# Nanobody variants against an ATP-cone domain-containing protein

The target is an ATP-cone domain-containing protein from Candidatus Saccharibacteria.

Target sequence: MNKIVRVIKISNRDQEDFDSKKLQKSIDSACLSINLPKGESRQISNLVVHDVNKWLNNKEVITSRDIRQAAYEKLLIYQPDAAYIYKQYKNII

Starting nanobody, numbered sequentially rather than by an antibody scheme: ELQLVESGGGLVQAGGSLTVSCAASGDISNIDLMGWSRQAPGKERELVAEIFSDGLTAYADTVKGRFTISRDNAKNTLYLQMNSLKPEDTAMYYCAAGQLKRGWVEFHWGQGTQVTVSG

Folding the sequences together gives this model.
Amino acid sequence: MNKIVRVIKISNRDQEDFDSKKLQKSIDSACLSINLPKGESRQISNLVVHDVNKWLNNKEVITSRDIRQAAYEKLLIYQPDAAYIYKQYKNII
Amino acid sequence: ELQLVESGGGLVQAGGSLTVSCAASGDISNIDLMGWSRQAPGKERELVAEIFSDGLTAYADTVKGRFTISRDNAKNTLYLQMNSLKPEDTAMYYCAAGQLKRGWVEFHWGQGTQVTVSG
Repeated sequence: MNKIVRVIKISNRDQEDFDSKKLQKSIDSACLSINLPKGESRQISNLVVHDVNKWLNNKEVITSRDIRQAAYEKLLIYQPDAAYIYKQYKNII
Repeated sequence: ELQLVESGGGLVQAGGSLTVSCAASGDISNIDLMGWSRQAPGKERELVAEIFSDGLTAYADTVKGRFTISRDNAKNTLYLQMNSLKPEDTAMYYCAAGQLKRGWVEFHWGQGTQVTVSG
């Protein structure tokens, strides 16, 4: 059964459907930036997305800020160094 | 320590089927995910399929609909059923397990089993 979670963008208040592939790519990039092997980076990023999807099960609308925080907290459990990059990388842009 | 041993590889004709297995032994505690990756000569290792501790699965787009990952918890064995095999599926197939240690996921890999698809 498909579940669609709407995401409210903090910067412009637009709503869009949650795209777990975008999240996966962001986490994967953070893992690669600390030189994790590509296979492990992909497995960790998929695990974080899996956890975030479970966290979203009882939600219909959520902010992009809340999703980023949830993803950070999940990634922190699995790979603290990548979690730090994930948080700081967005802040630098 | 956690040990992973793959088996079941071999030569198969295009369109055929093959199942590879991965037996886990030793310290099997706190495994959050298991999966199959493959590496063809001259290419990077790529994730093929994974199964999470809650039984949900994920697949690479290139194998979705053709491959099925499953786990027999009583035997501590991970399986990959490969159907409709193509020559581009030829690779060394590696089992991996992510074991949660104090704030890190520690990855363990098997030695690999060769799958060769002819035709």

Every structure and outcome here comes from computational prediction, and none has been measured in an experiment.

## 1. E50→S

Shortening the CDR2 glutamate with E50→S is predicted to impair binding. The mutation removes a negative charge, but neither the starting design nor the mutant can be placed reliably on the target, so contacts cannot explain the loss. The starting sequence remains the working design.

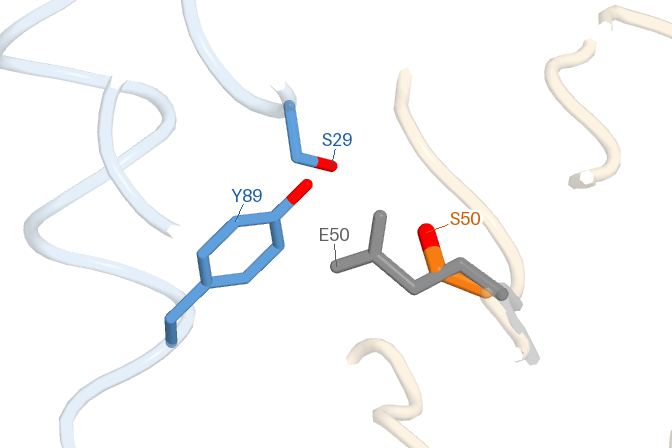
E50→S near target S29 and Y89, with the earlier binder overlaid on the new pose, the old side chain in gray, the new one in orange and target residues in blue. Dashes in these pictures mark polar contacts in a single prediction; the text follows the consensus of the predictions, so the two can differ.

## 2. G35→S and V105→P

The mutant combining G35→S in CDR1 with V105→P in CDR3 underperforms in silico. Both mutations restrict the backbone, and proline also removes an amide hydrogen. With the binding geometry still uncertain, neither can be singled out, and both are dropped.

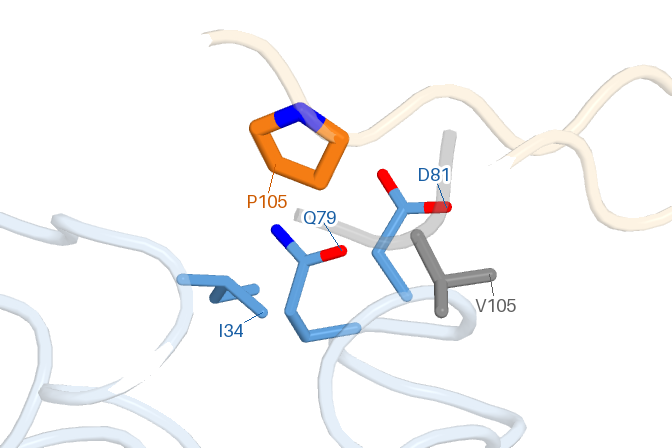
V105→P with target I34, Q79 and D81, the earlier binder overlaid on the new pose.

## 3. W104→R

In CDR3, W104→R is predicted to improve binding. The tryptophan version has no dependable placement, whereas the arginine forms a salt bridge with target D81, hydrogen-bonds to the target's loop residue Q79 and rests against P80. A long, positive side chain probably suits this polar, acidic patch better than an indole ring does. R104 enters the working design.

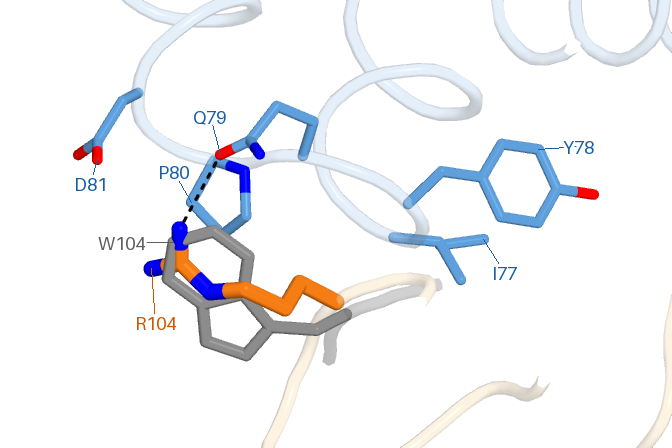
W104→R beside the target stretch from I77 to D81.

## 4. D32→L

Predicted affinity increases with D32→L in CDR1. The aspartate only grazes target L47 and Y78, while leucine settles against both. An aliphatic side chain and an aromatic ring offer little to compensate a carboxylate for losing its water, so a hydrophobic partner is plausibly the better match. The mutation is kept.

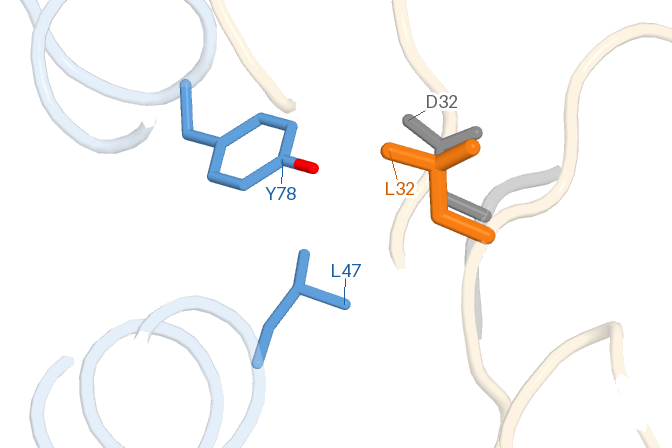
D32→L with target L47 and Y78.

## 5. L33→D

At the next CDR1 position, L33→D is predicted to be harmless, with no real benefit. Leucine lies against target Q43. Aspartate instead hydrogen-bonds to it and reaches target L47, while binder E50 loses its packing against target N46. These changes may roughly cancel, and the working design keeps L33.

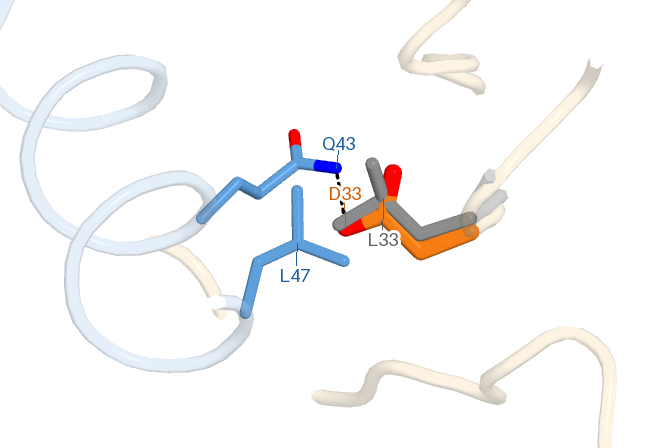
L33→D with target Q43 and L47.

## 6. G103→Y

Adding an aromatic ring to CDR3 through G103→Y leaves predicted affinity about the same. Glycine sits at the fringe of target L76, I77 and P80, and tyrosine still only brushes I77 and P80. The extra bulk apparently finds no surface to bury, so G103 stays.

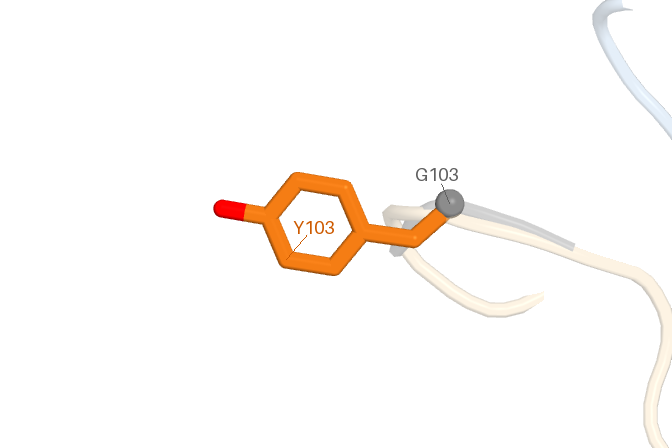
G103→Y, with no target residue near enough to be drawn.

## 7. F52→N

The CDR2 mutation F52→N brings a large predicted loss. Phenylalanine covers target N46, L47 and H50, on neighbouring turns of a helix, and with asparagine the nanobody no longer docks convincingly. A small polar amide probably cannot replace the broad surface of that ring. F52 is retained.

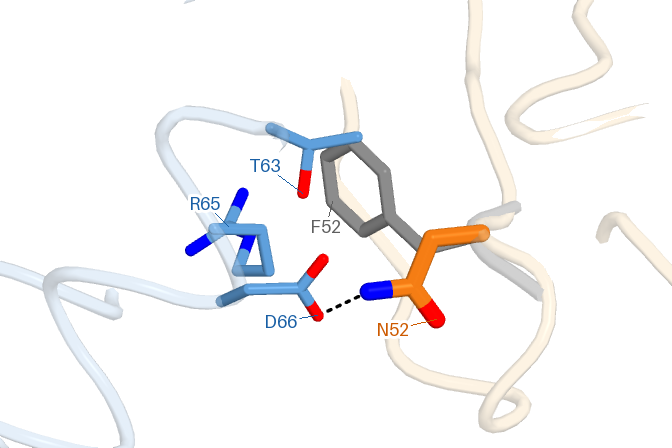
F52→N with target T63, R65 and D66, the earlier binder superimposed on the new pose.

## 8. E50→K and F107→A

Together, E50→K in CDR2 and F107→A in CDR3 are predicted to be very harmful. In the working design, E50 touches and hydrogen-bonds to target N46, while F107 lies across target E40, Q43 and I44. The mutant has no well-defined binding mode. The charge reversal, the missing ring or both could be responsible, and neither mutation is kept.

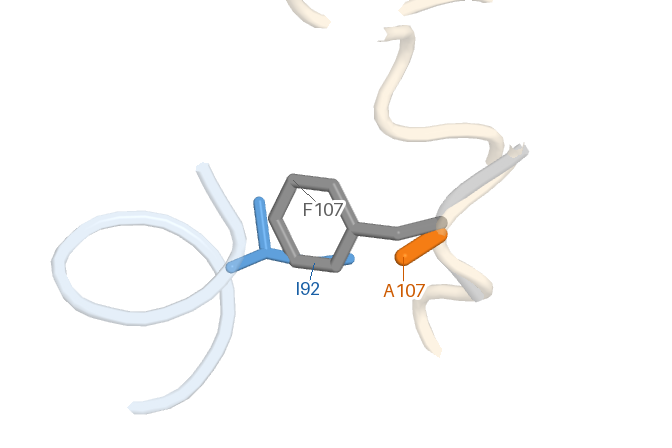
F107→A with target I92, the earlier binder superimposed on the new pose.

## 9. V105→M

V105→M in CDR3 is neutral in silico. Both residues lean on target Y78 and make a main-chain hydrogen bond with its backbone, and binder L33 picks up contact with target L47. Flexible methionine seems to fit without disturbing the backbone pairing, but it offers no clear advantage, so valine stays.

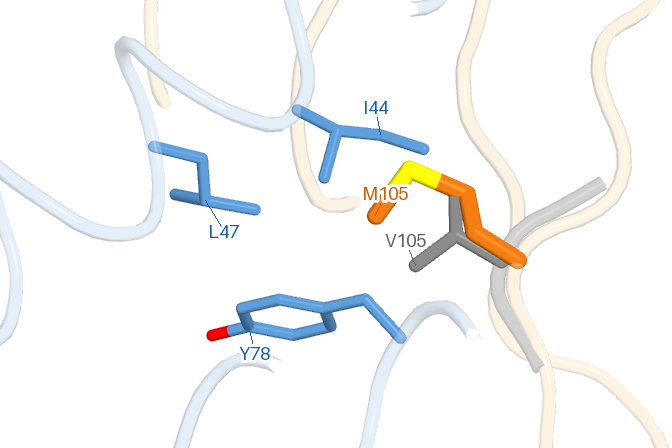
V105→M with target I44, L47 and Y78.

## 10. V105→W

A larger residue at the same site, V105→W, is predicted to impair binding. Tryptophan reaches target I44 and L47 as well as Y78, but the backbone hydrogen bond to Y78 disappears.

Other binder residues shift too. L32 loses target L47, F107 loses target I44, and W109 gives up its hydrogen bond to target E40. New contacts from L33 to target L47 and from W109 to target G39 evidently do not compensate. The indole probably takes space its neighbours were already using well, and the mutation is rejected.

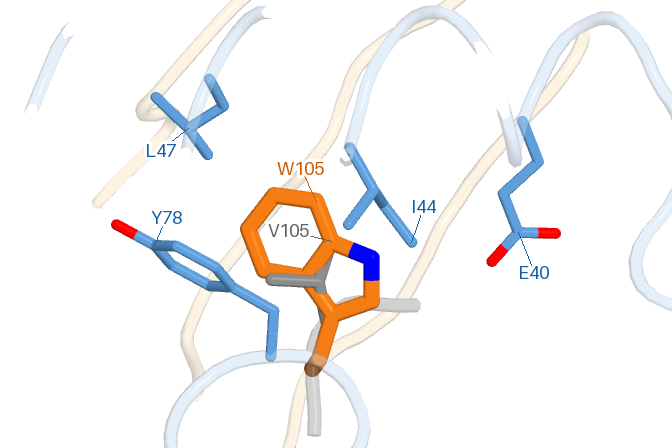
V105→W among target E40, I44, L47 and Y78.

## 11. D54→Q

Predicted affinity decreases sharply with D54→Q in CDR2. The aspartate forms a salt bridge with target K54 and a hydrogen bond with target H50, whereas the mutant's placement is uncertain. Glutamine can still hydrogen-bond, but it is longer and uncharged, which suggests that charge, reach or both matter here. D54 remains.

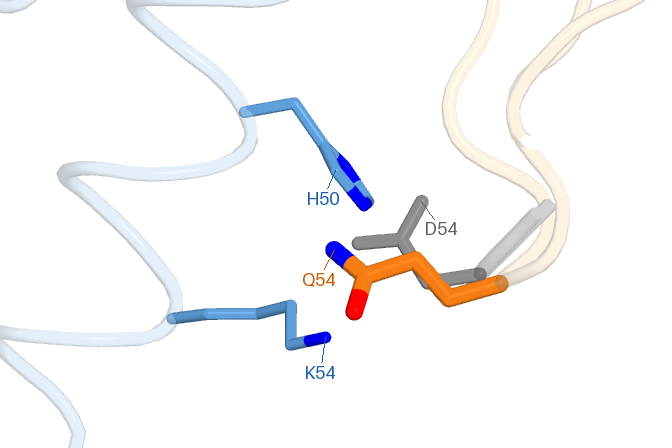
D54→Q with target H50 and K54, the earlier binder overlaid on the new pose.

## 12. E50→R and F107→Y

The mutant carrying E50→R in CDR2 and F107→Y in CDR3 underperforms badly in silico. No trustworthy arrangement replaces the one in which E50 meets target N46 and F107 covers target E40, Q43 and I44.

Tyrosine preserves the ring, so suspicion falls on the positive charge at binder position 50, shared with mutant 8. However, the added hydroxyl could also be costly, and neither mutation is tested alone. Both are discarded.

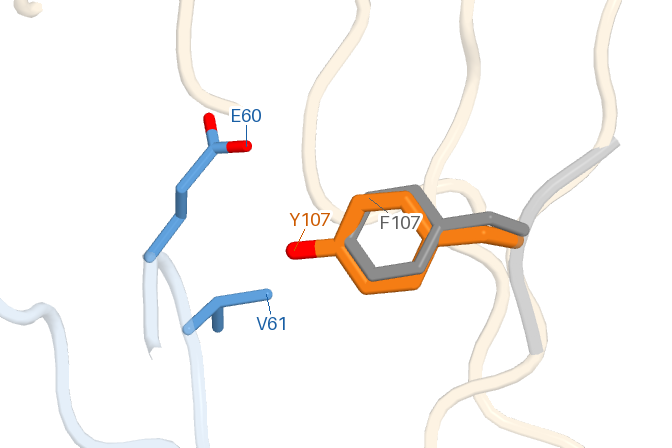
F107→Y with target E60 and V61, the earlier binder overlaid on the new pose.

## 13. L33→Q and A96→L

Pairing L33→Q in CDR1 with A96→L in CDR3 makes little difference to predicted binding. Position 33 moves its contact from target Q43 to target L47, and L96 presses against Q43, which alanine hardly reached. Meanwhile, the binder's own framework L47 loses target Q43, and binder W109 loses its hydrogen bond to target E40. Contacts seem merely to be redistributed, and the working design is unchanged.

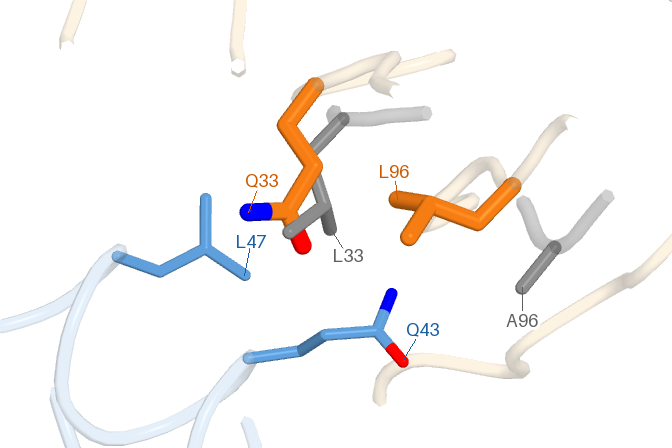
L33→Q and A96→L with target Q43 and L47.

## 14. A58→L

A58→L in CDR2 is a predicted gain. Alanine makes no consistent contact with the target, while leucine extends to target N46. The longer side chain probably fills unused space beside the helix, where even a polar residue offers surface for van der Waals contact. L58 joins the working design.

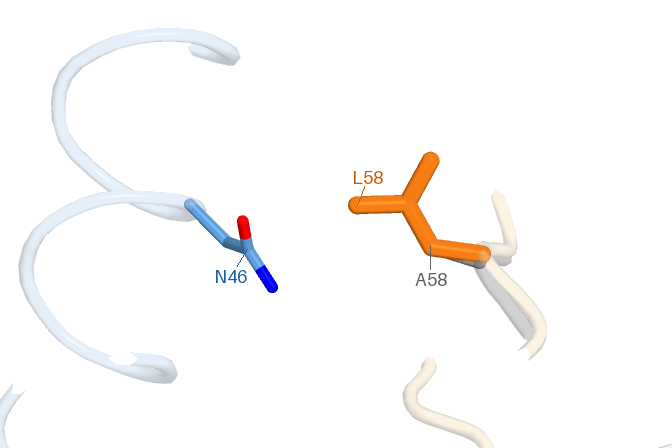
A58→L with target N46.

## 15. E50→L

Making the CDR2 glutamate hydrophobic with E50→L is predicted to be harmless but no better. Leucine gives up the hydrogen bond to target N46, stays in contact with that residue and adds target Q43, which binder L47 in turn loses. The hydrogen bond therefore looks replaceable, though the mutation is not carried forward.

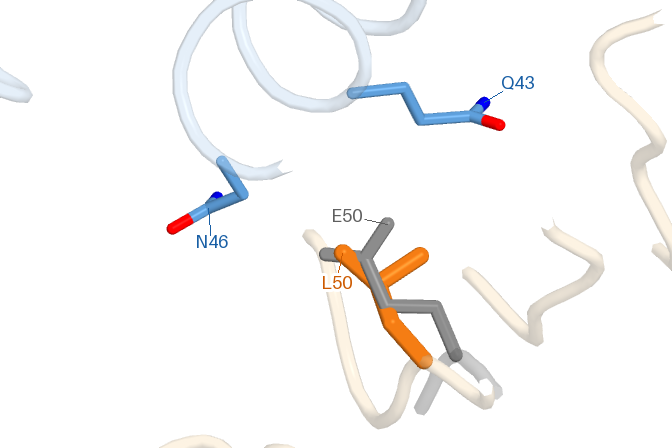
E50→L with target Q43 and N46.

## 16. D54→Q with L58 present

Repeated on the current working design, D54→Q is again predicted to impair binding severely. Here aspartate both lies against and hydrogen-bonds to target H50, alongside its salt bridge to target K54. With glutamine, the modelled complex becomes unreliable. The packing added by L58 apparently cannot make up for these interactions, and D54 is retained.

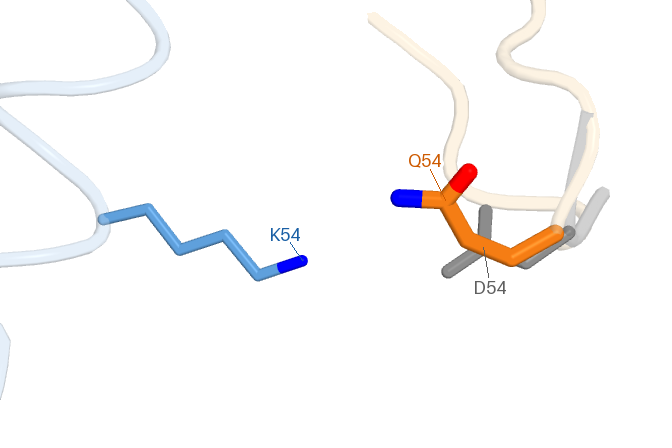
D54→Q with target K54, the earlier binder superimposed on the new pose.

## 17. E50→S and L56→G

The CDR2 double mutant with E50→S and L56→G outperforms the working design in silico. Serine loses the glutamate's hydrogen bond and packing with target N46, and glycine only skims target H50, where leucine made firm contact.

Lost contacts do not explain a gain. Smaller residues might let CDR2 settle more comfortably, but that is conjecture. E50→S alone was a predicted loss in mutant 1, though on a different, poorly placed design, so the credit cannot be assigned to L56→G either. Both mutations are kept.

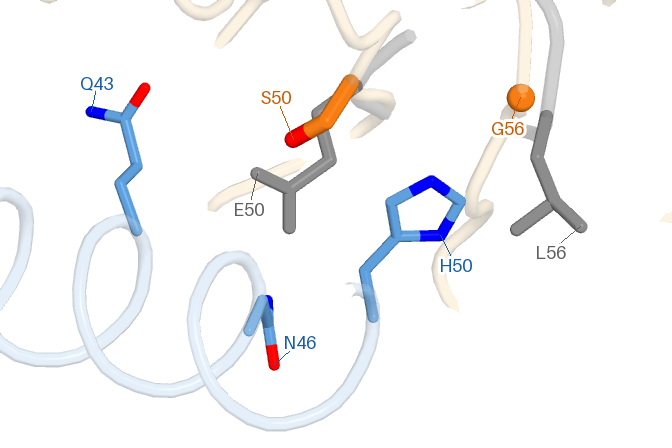
E50→S and L56→G with target Q43, N46 and H50.

## The best design and what the predictions favor

Mutant 17 is the best design overall, carrying D32→L, E50→S, L56→G, A58→L and W104→R. It far outperforms the starting nanobody in silico, and its interface is modelled with confidence.

Final sequence: ELQLVESGGGLVQAGGSLTVSCAASGDISNILLMGWSRQAPGKERELVASIFSDGGTLYADTVKGRFTISRDNAKNTLYLQMNSLKPEDTAMYYCAAGQLKRGRVEFHWGQGTQVTVSG

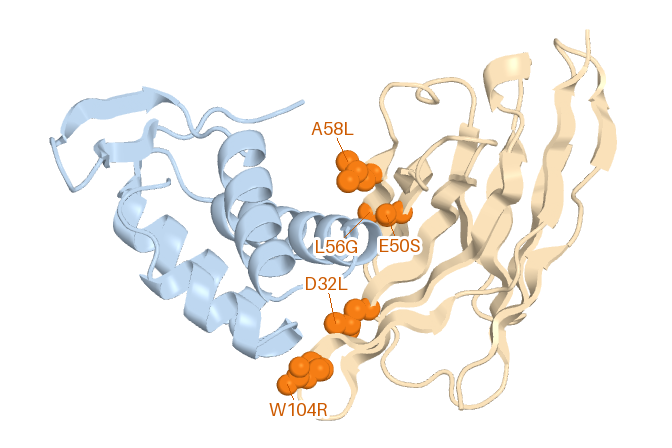
The final complex, with the target in pale blue, the binder in pale orange and side chains that differ from the start as orange spheres.

The predictions favor hydrophobic side chains spread over the target's helical surface. The binder's aromatic F52 covers target N46, L47 and H50, and F107 covers target E40, Q43 and I44, although F107 is never mutated alone. Leucines at binder positions 32, 58 and 100 meet target L47 and Y78, N46, and I77, respectively. Position 105 suits valine or methionine, which preserve the backbone hydrogen bond to target Y78.

Around that core, the models favor complementary charges, particularly aspartate at binder position 54 facing target H50 and K54. Arginine is preferred to tryptophan at 104 and pairs with target D81 when introduced, though that contact is not evident in the final model. From the framework, E44 pairs with target K38, W109 hydrogen-bonds to target E40, and binder L47 joins L33 against target Q43.

Binder positions 33, 96 and 103 tolerate the substitutions tried, and position 50 can be acidic or uncharged once the interface is established. The predictions argue against aspartate at 32, a small polar residue at 52, glutamine at 54, tryptophan's bulk at 105, and a positive residue at 50 combined with a change to F107.